The target for this session was a Geotalea protein named as a methylated-DNA–protein-cysteine S-methyltransferase-related PWHR motif protein, and the sequence shown may be one domain of it. Its relatives include enzymes that repair alkylated DNA.

Target sequence: MKSPNNYSHIYSIVACIPNGRVATYGQIARLAGIPGGARLVGYALSVLADRSIPWHRVVNARGEISPRSGSVTAGDVQRLRLEEEGVQFDRQGRIVLSRYQWRQQHGARQIA

The site had three parts. A helical stretch from S8 to C16 ran through the middle, offering small and nonpolar side chains along with H9 and Y11. The loop M1 to N5 lay on one side with the loop D50 to P54 nearby, and the tail from W102 to I111 supplied much exposed backbone. L31 and P18 completed it.

The binder was a nanobody, a single antibody domain that reads its target mainly through three loops, CDR1, CDR2 and CDR3. Numbering is sequential along each chain.

Starting binder: EVQLVESGGGLVQAGGSLRLSCVASGITLSNQILAWYRQPPGNERDWVATINGDTTIYADSVKGRFTVSRDNAKNTLYLQMNSLEPEDTATYYCWDLNLQIWGQGTLVTVSS

Structure prediction before any mutation:
Amino acid sequence: MKSPNNYSHIYSIVACIPNGRVATYGQIARLAGIPGGARLVGYALSVLADRSIPWHRVVNARGEISPRSGSVTAGDVQRLRLEEEGVQFDRQGRIVLSRYQWRQQHGARQIA
Amino acid sequence: EVQLVESGGGLVQAGGSLRLSCVASGITLSNQILAWYRQPPGNERDWVATINGDTTIYADSVKGRFTVSRDNAKNTLYLQMNSLEPEDTATYYCWDLNLQIWGQGTLVTVSS
Repeated sequence: MKSPNNYSHIYSIVACIPNGRVATYGQIARLAGIPGGARLVGYALSVLADRSIPWHRVVNARGEISPRSGSVTAGDVQRLRLEEEGVQFDRQGRIVLSRYQWRQQHGARQIA
Repeated sequence: EVQLVESGGGLVQAGGSLRLSCVASGITLSNQILAWYRQPPGNERDWVATINGDTTIYADSVKGRFTVSRDNAKNTLYLQMNSLEPEDTATYYCWDLNLQIWGQGTLVTVSS
């Protein structure tokens, strides 16, 4: 079985993050089968053309929105979109991951 | 004995339609995040569509032509493919994100 296209697979997983939840770059990389690939996830999202993919729901391991070098406007958009979804930032500008991090459904109900 | 089994592939004329099915055994699909992928001959496996609860998202190349759906009573994921073209020729796979398992695939061949 050939591996899926990495960018396509990353986008399909990001598409699954629910409204009002966030995921870390490392979390997306692990789900995509690319351990240690957090930087690749960041790059894939930076070249993402399909605006319906909820890139704004991906944050770093400290719960910070990505400081896109040279783009203060992108950070403002990301924060506003998350706040519209009900995500709160603390005084340090961080999202409390224990409260907002997307938790995938455990396994599946097996039939004995 | 957990399996995903695709069916419904075959030969179809350009402009035609097919509906693919993915039936799960050994698990229930009702709470799973599910996707369709396709692998054109000699190419990488590409994301096609994802369903998570009531949310559906599609790759740009299939928007407006393909529809993903789920029938929980039949434990089945569907992909309705309309306006098929030769470039849609591929082996189509279903994928369960929660379990990280793939089906064996079903071949769709679209002739001009």

In the starting model, CDR1 and CDR3 met the target's tail, CDR2 sat over the end of the helix near A15 and C16, and framework residues such as Y37, R45 and W47 reached the first loop and S8. Nothing here was tested at the bench: the structures were computed, and each effect was judged from how well a structure prediction model rated the interface. Each candidate was compared with the incumbent, the best design so far.

## Candidate 1: Y58H + L97F

This pair of mutations, one in CDR2 and one in CDR3, was predicted to be harmful, so the incumbent stayed. Before the change, the binder's Y58 only grazed the target's D50, and L97 lay lightly against I13, C16 and Q104. Neither new side chain could be placed reliably. The larger phenylalanine may have crowded its pocket, but the two mutations were never separated here.

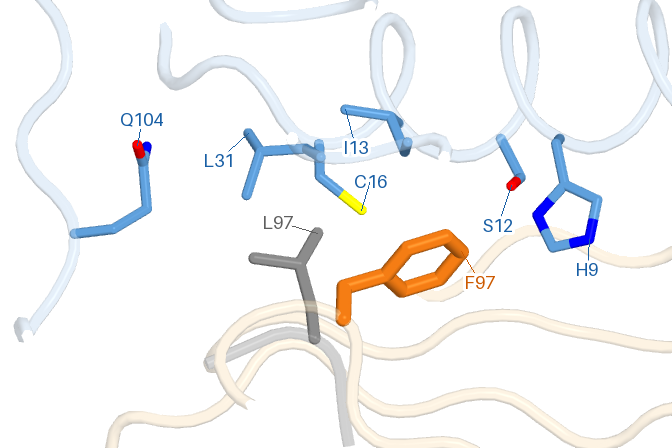
The binder's L97F beside the target's H9, S12, I13, C16, L31 and Q104, with the old side chain gray, the new one orange and the target blue. Dashes in these pictures mark polar contacts in a single prediction; a bond that most other predictions lack is treated as absent in the text.

## Candidate 2: N98L

N98L, in CDR3, made a poorer predicted binder, and the incumbent held. The side chain of N98 had hydrogen-bonded to the backbone of the target's Q105. Leucine is about as large but cannot form such a bond, which probably explains the loss; its own position was not modelled with confidence.

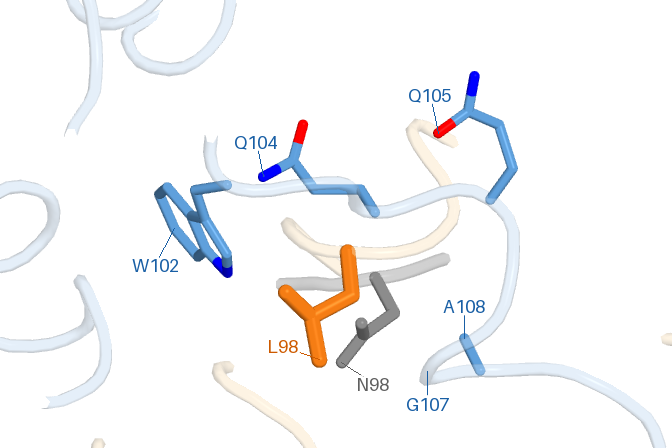
The binder's N98L beside the target's W102, Q104, Q105, G107 and A108.

## Candidate 3: N98I

At the same position, isoleucine was also predicted to be harmful, and the incumbent was kept. The bond from N98 to the Q105 backbone was again at stake, and isoleucine's side chain is just as unable to make it. Its placement was uncertain too, so the missing polar group remains an inference.

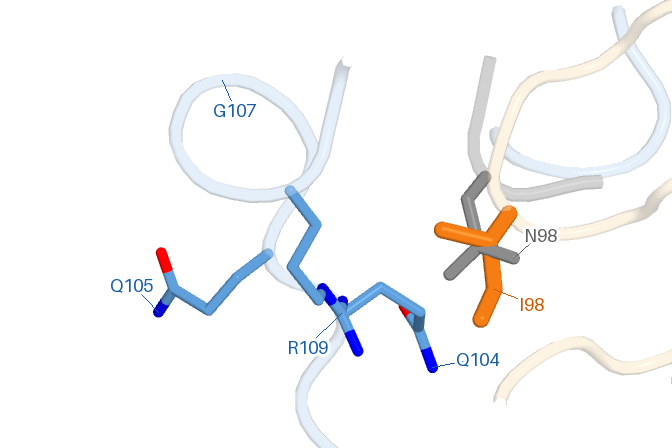
The binder's N98I beside the target's Q104, Q105, G107 and R109.

## Candidate 4: L97R

L97R was a poorer predicted binder than the incumbent, which remained in place. L97 in CDR3 had made light contact with the target's I13, C16 and Q104. Arginine brought length and a positive charge to a partly nonpolar spot, a likely reason for the drop, although the model gave it no dependable position.

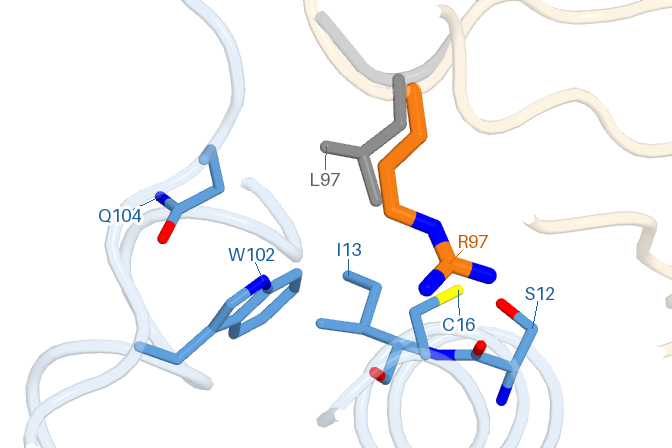
The binder's L97R, laid onto the incumbent's pose, beside the target's S12, I13, C16, W102 and Q104.

## Candidate 5: I57H

I57H, in CDR2, was predicted to be helpful and became the new incumbent. I57 had rested against the target's A15, and H57 did the same. Elsewhere, the binder's Y37 now also lay against the target's H9. Histidine is aromatic yet polar, which may suit the exposed end of this helix better than a purely greasy side chain, though the contacts alone show little difference.

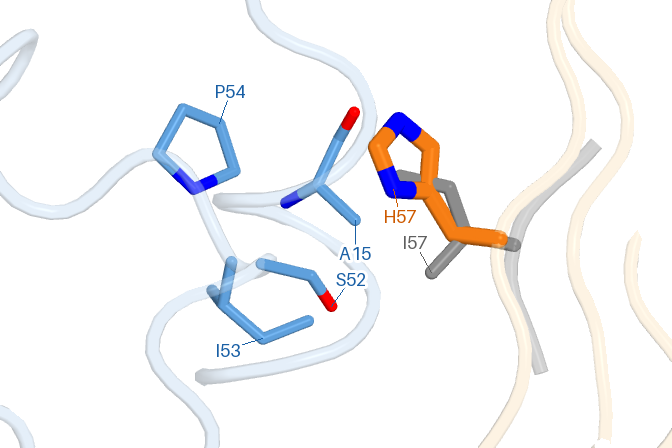
The binder's I57H beside the target's A15, S52, I53 and P54.

## Candidate 6: H57V

Putting valine in place of the new histidine was predicted to be strongly harmful, so H57 stayed. Its contact with the target's A15 could not be traced in the new model, where V57 had no settled position. Valine is smaller and has no polar group, and either lack could matter. The result fits the idea that histidine contributed more than simple nonpolar contact.

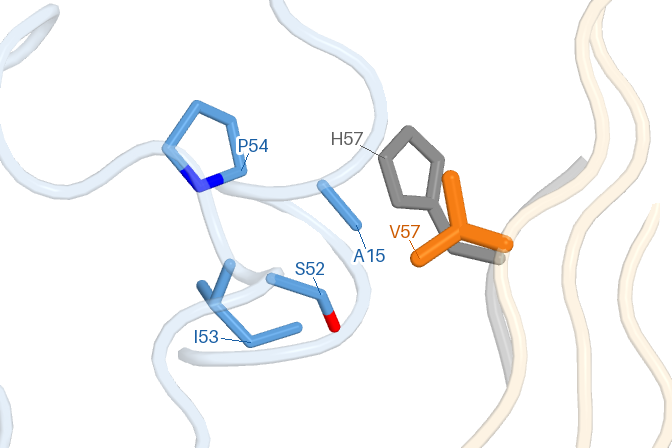
The binder's H57V beside the target's A15, S52, I53 and P54.

## Candidate 7: H57F + L99S

This double mutation, in CDR2 and CDR3, gave a poorer predicted binder, and the incumbent kept both H57 and L99. F57 touched more of the target than H57 had, reaching S12 and I53 as well as A15. S99, however, only skimmed Q105, H106 and G107, where L99 had pressed against G107. The binder also settled differently, losing Y37's hydrogen bond to S12 and the bond from W47's backbone to S8. Those losses may explain the result, but not which mutation was responsible.

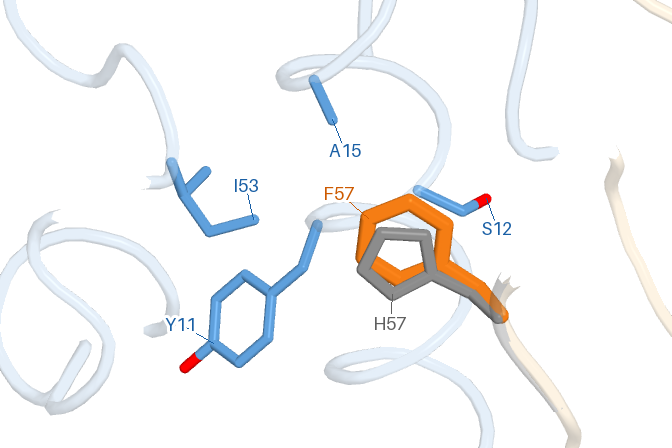
The binder's H57F, with the old binder laid onto the new pose, beside the target's Y11, S12, A15 and I53.

## Candidate 8: N52F

N52F, in CDR2, was predicted to be severely harmful, leaving the incumbent unchanged. The side chain of N52 had hydrogen-bonded to the backbone of the target's C16. Phenylalanine is bulkier and cannot replace that bond, the likeliest reason for the fall, and it was not placed with any certainty.

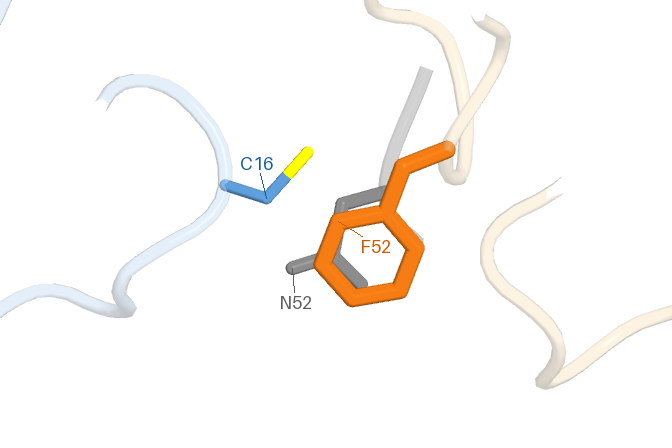
The binder's N52F beside the target's C16.

## Candidate 9: T28N + Y58H

Together, these mutations in CDR1 and CDR2 were predicted to be helpful, and both were carried forward. T28 had no stable contact in the incumbent, whereas N28 lay against the target's I111. H58 brushed D50 much as Y58 had. The binder's T50 also gained a hydrogen bond to S12. The new contacts fit the gain, but the pair arrived together and neither can claim it.

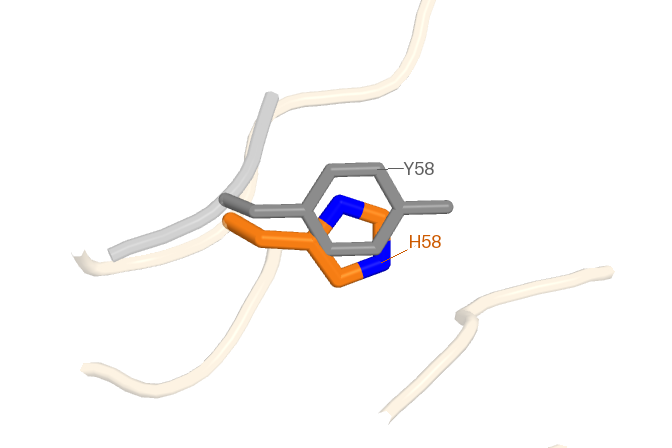
The binder's Y58H, with no target residue close enough to be drawn.

## Candidate 10: Q100K

Q100K, in CDR3, was a far poorer predicted binder, and the incumbent stayed. The side chain of Q100 had hydrogen-bonded to the backbone of the target's L31. Lysine is longer and charged, so it was probably a poor stand-in for neutral glutamine, though its uncertain placement leaves the details open.

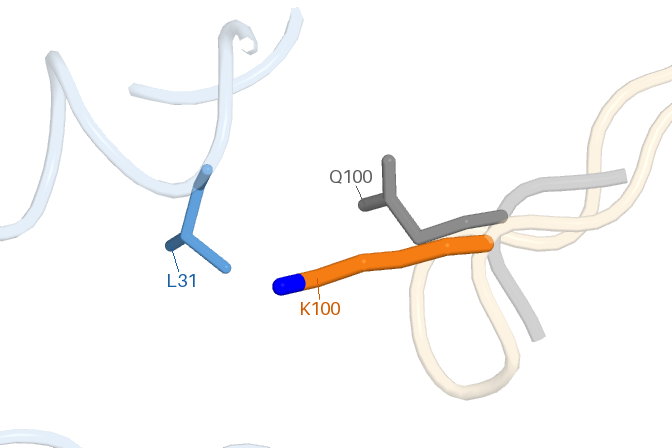
The binder's Q100K beside the target's L31.

## Candidate 11: N98H

Histidine at position 98 was predicted to be strongly harmful, so N98 remained. H98 leaned against the target's Q105 but did not keep the side-chain bond to its backbone. H57 meanwhile gained a bond to the backbone of A15, which did not rescue the design. Polarity alone, it seems, was not enough at 98; histidine's larger ring may not have suited the spot.

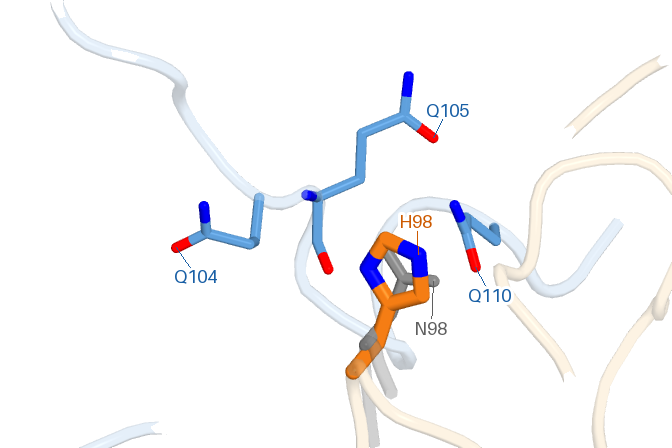
The binder's N98H beside the target's Q104, Q105 and Q110.

## Candidate 12: I33E

I33E, in CDR1, was predicted to be severely harmful, and the incumbent was retained. I33 had sat against the target's C16. Glutamate swapped a nonpolar side chain for a negatively charged one, which was probably costly in such a setting. Its own contacts could not be read reliably.

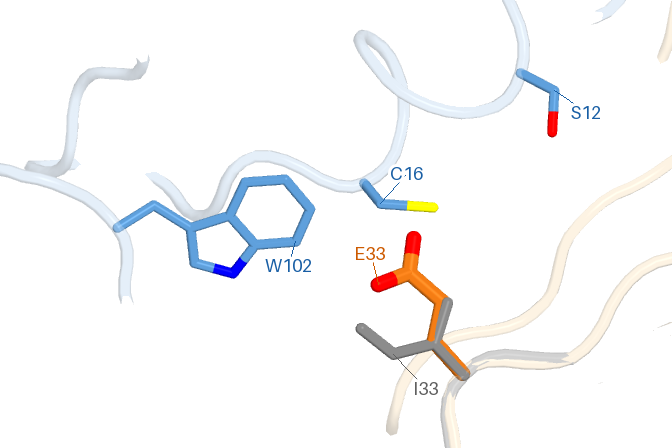
The binder's I33E, laid onto the incumbent's pose, beside the target's S12, C16 and W102.

## Candidate 13: W95M

W95M, in CDR3, was a much poorer predicted binder, so the tryptophan stayed. W95 had covered the target's H9 and I13. Methionine is also nonpolar but smaller and not aromatic, so the loss of a broad ring is a reasonable explanation. The new side chain had no trustworthy placement.

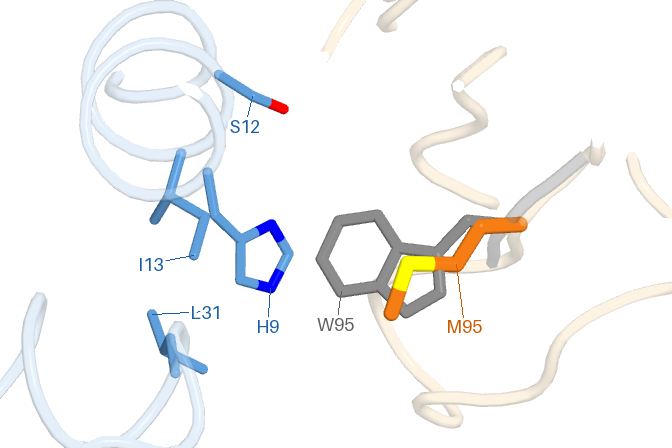
The binder's W95M, laid onto the incumbent's pose, beside the target's H9, S12, I13 and L31.

## Candidate 14: N28I

N28I was predicted to be helpful and became the new incumbent. N28 had touched only the target's I111; I28 lay against R109, Q110 and I111, and its backbone bonded with that of R109. Nearby, G26 paired backbone to backbone with I111, and the side chain of Q32 bonded to the backbone of G107. Isoleucine's nonpolar bulk probably suited this stretch, I111 above all.

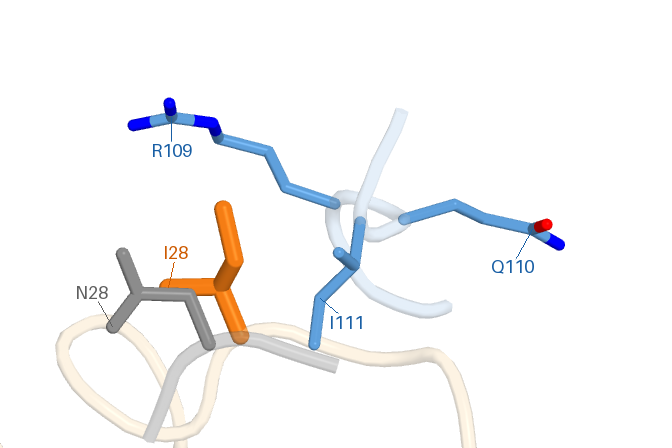
The binder's N28I beside the target's R109, Q110 and I111.

## Candidate 15: I27L + T50S

This pair, in CDR1 and CDR2, was predicted to be essentially neutral, and the incumbent was kept. L27 met A108 and Q110 only lightly, where I27 had sat firmly on A108. S50 kept the hydrogen bond to S12 but lost T50's contact with C16. The backbone bonds from G26 and I28 also disappeared. The contacts do not explain why such losses left the prediction level.

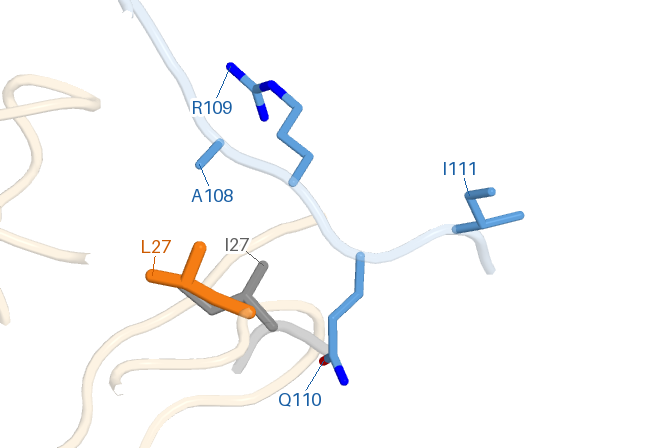
The binder's I27L beside the target's A108, R109, Q110 and I111.

## Candidate 16: T50V

T50V, in CDR2, was a better predicted binder and became the incumbent. T50 had hydrogen-bonded to the target's S12 and touched C16; V50 gave up the bond but lay against both. Valine is close to threonine in size and less polar, which may suit the surface near C16. The binder's D46 also came up against S8, while Y37 lost its contact with H9.

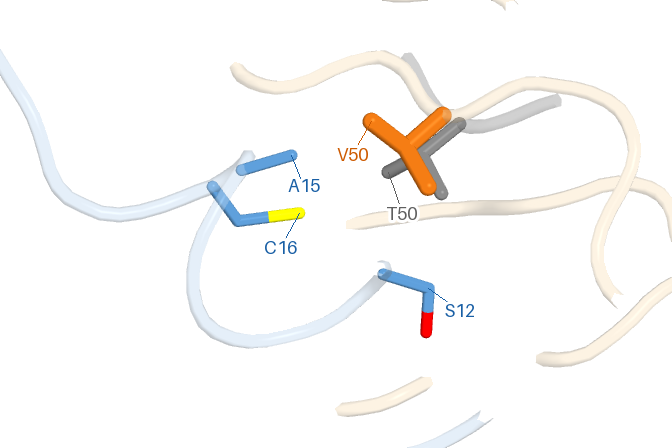
The binder's T50V beside the target's S12, A15 and C16.

## Candidate 17: L99T

L99T, in CDR3, was predicted to be harmful, and the incumbent stayed. L99 had rested on the target's G107 and A108, while T99 kept only G107. Threonine is smaller and more polar, so lost nonpolar contact is the probable cause.

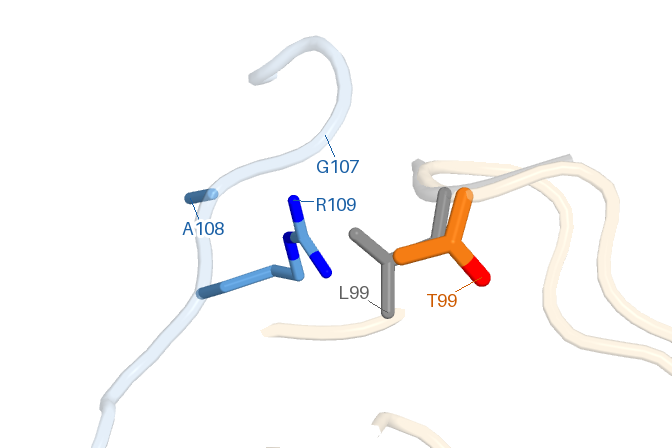
The binder's L99T beside the target's G107, A108 and R109.

## Candidate 18: Q32W

Q32W, in CDR1, made a poorer predicted binder, so Q32 was kept. Its side chain had bonded to the backbone of the target's G107 and rested on A108. W32 only grazed A108, and L99 lost its hold on G107. Tryptophan's bulk and the missing bond both plausibly counted against it.

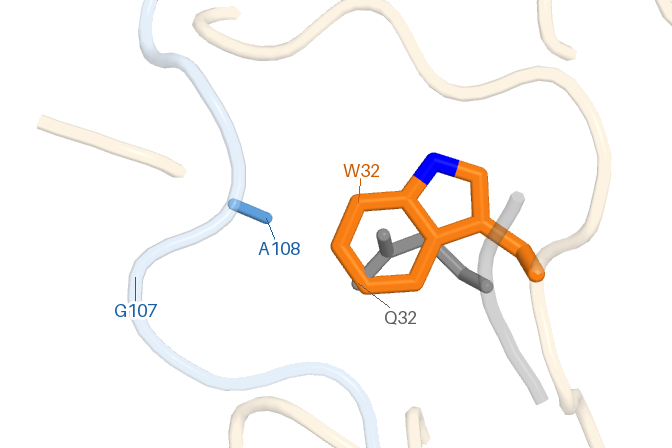
The binder's Q32W beside the target's G107 and A108.

## Where the design ended

The last incumbent, and the best overall, carried T28I, T50V, I57H and Y58H relative to the start. Its predicted improvement over the start was large.

Final binder: EVQLVESGGGLVQAGGSLRLSCVASGIILSNQILAWYRQPPGNERDWVAVINGDTTHHADSVKGRFTVSRDNAKNTLYLQMNSLEPEDTATYYCWDLNLQIWGQGTLVTVSS

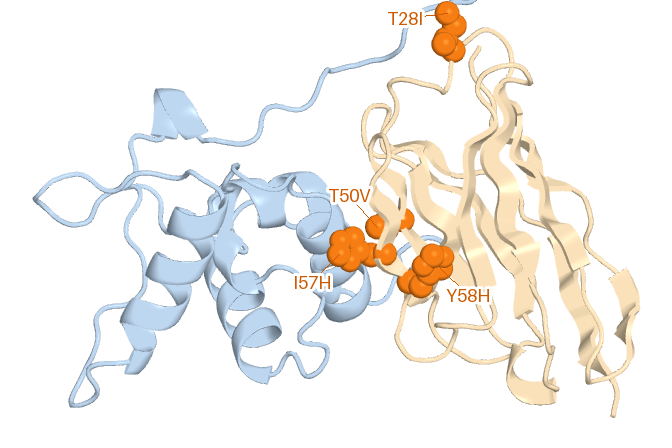
The whole final complex, with the target pale blue, the binder pale orange and the side chains that differ from the start shown as orange spheres.

## What this target wants from a binder

The predictions favored a binder that answers the target's exposed backbone with neutral polar side chains of the right size. N52 met C16, N98 met Q105, Q100 met L31 and Q32 met G107. Every replacement tried at these four positions was predicted to do harm, including polar ones at 98 and 100.

Between those bonds, the predictions favored nonpolar contact: isoleucine at 33 and valine at 50 near C16, leucine at 99 over G107 and A108, and isoleucine at 28 along R109 to I111. A broad aromatic at 95 suited H9 and I13. Leucine remained the best choice seen at 97, though phenylalanine there was tried only alongside Y58H.

At 57, histidine was favored over isoleucine and valine beside A15; phenylalanine was tested only together with L99S, so its own effect is unknown. The value of histidine at 58 is equally unsettled.

The changes to avoid, by these predictions, are a negative charge at 33, a positive one at 97 or 100, loss of the ring at 95, and bulky replacements for the asparagines at 52 and 98 or the glutamine at 32.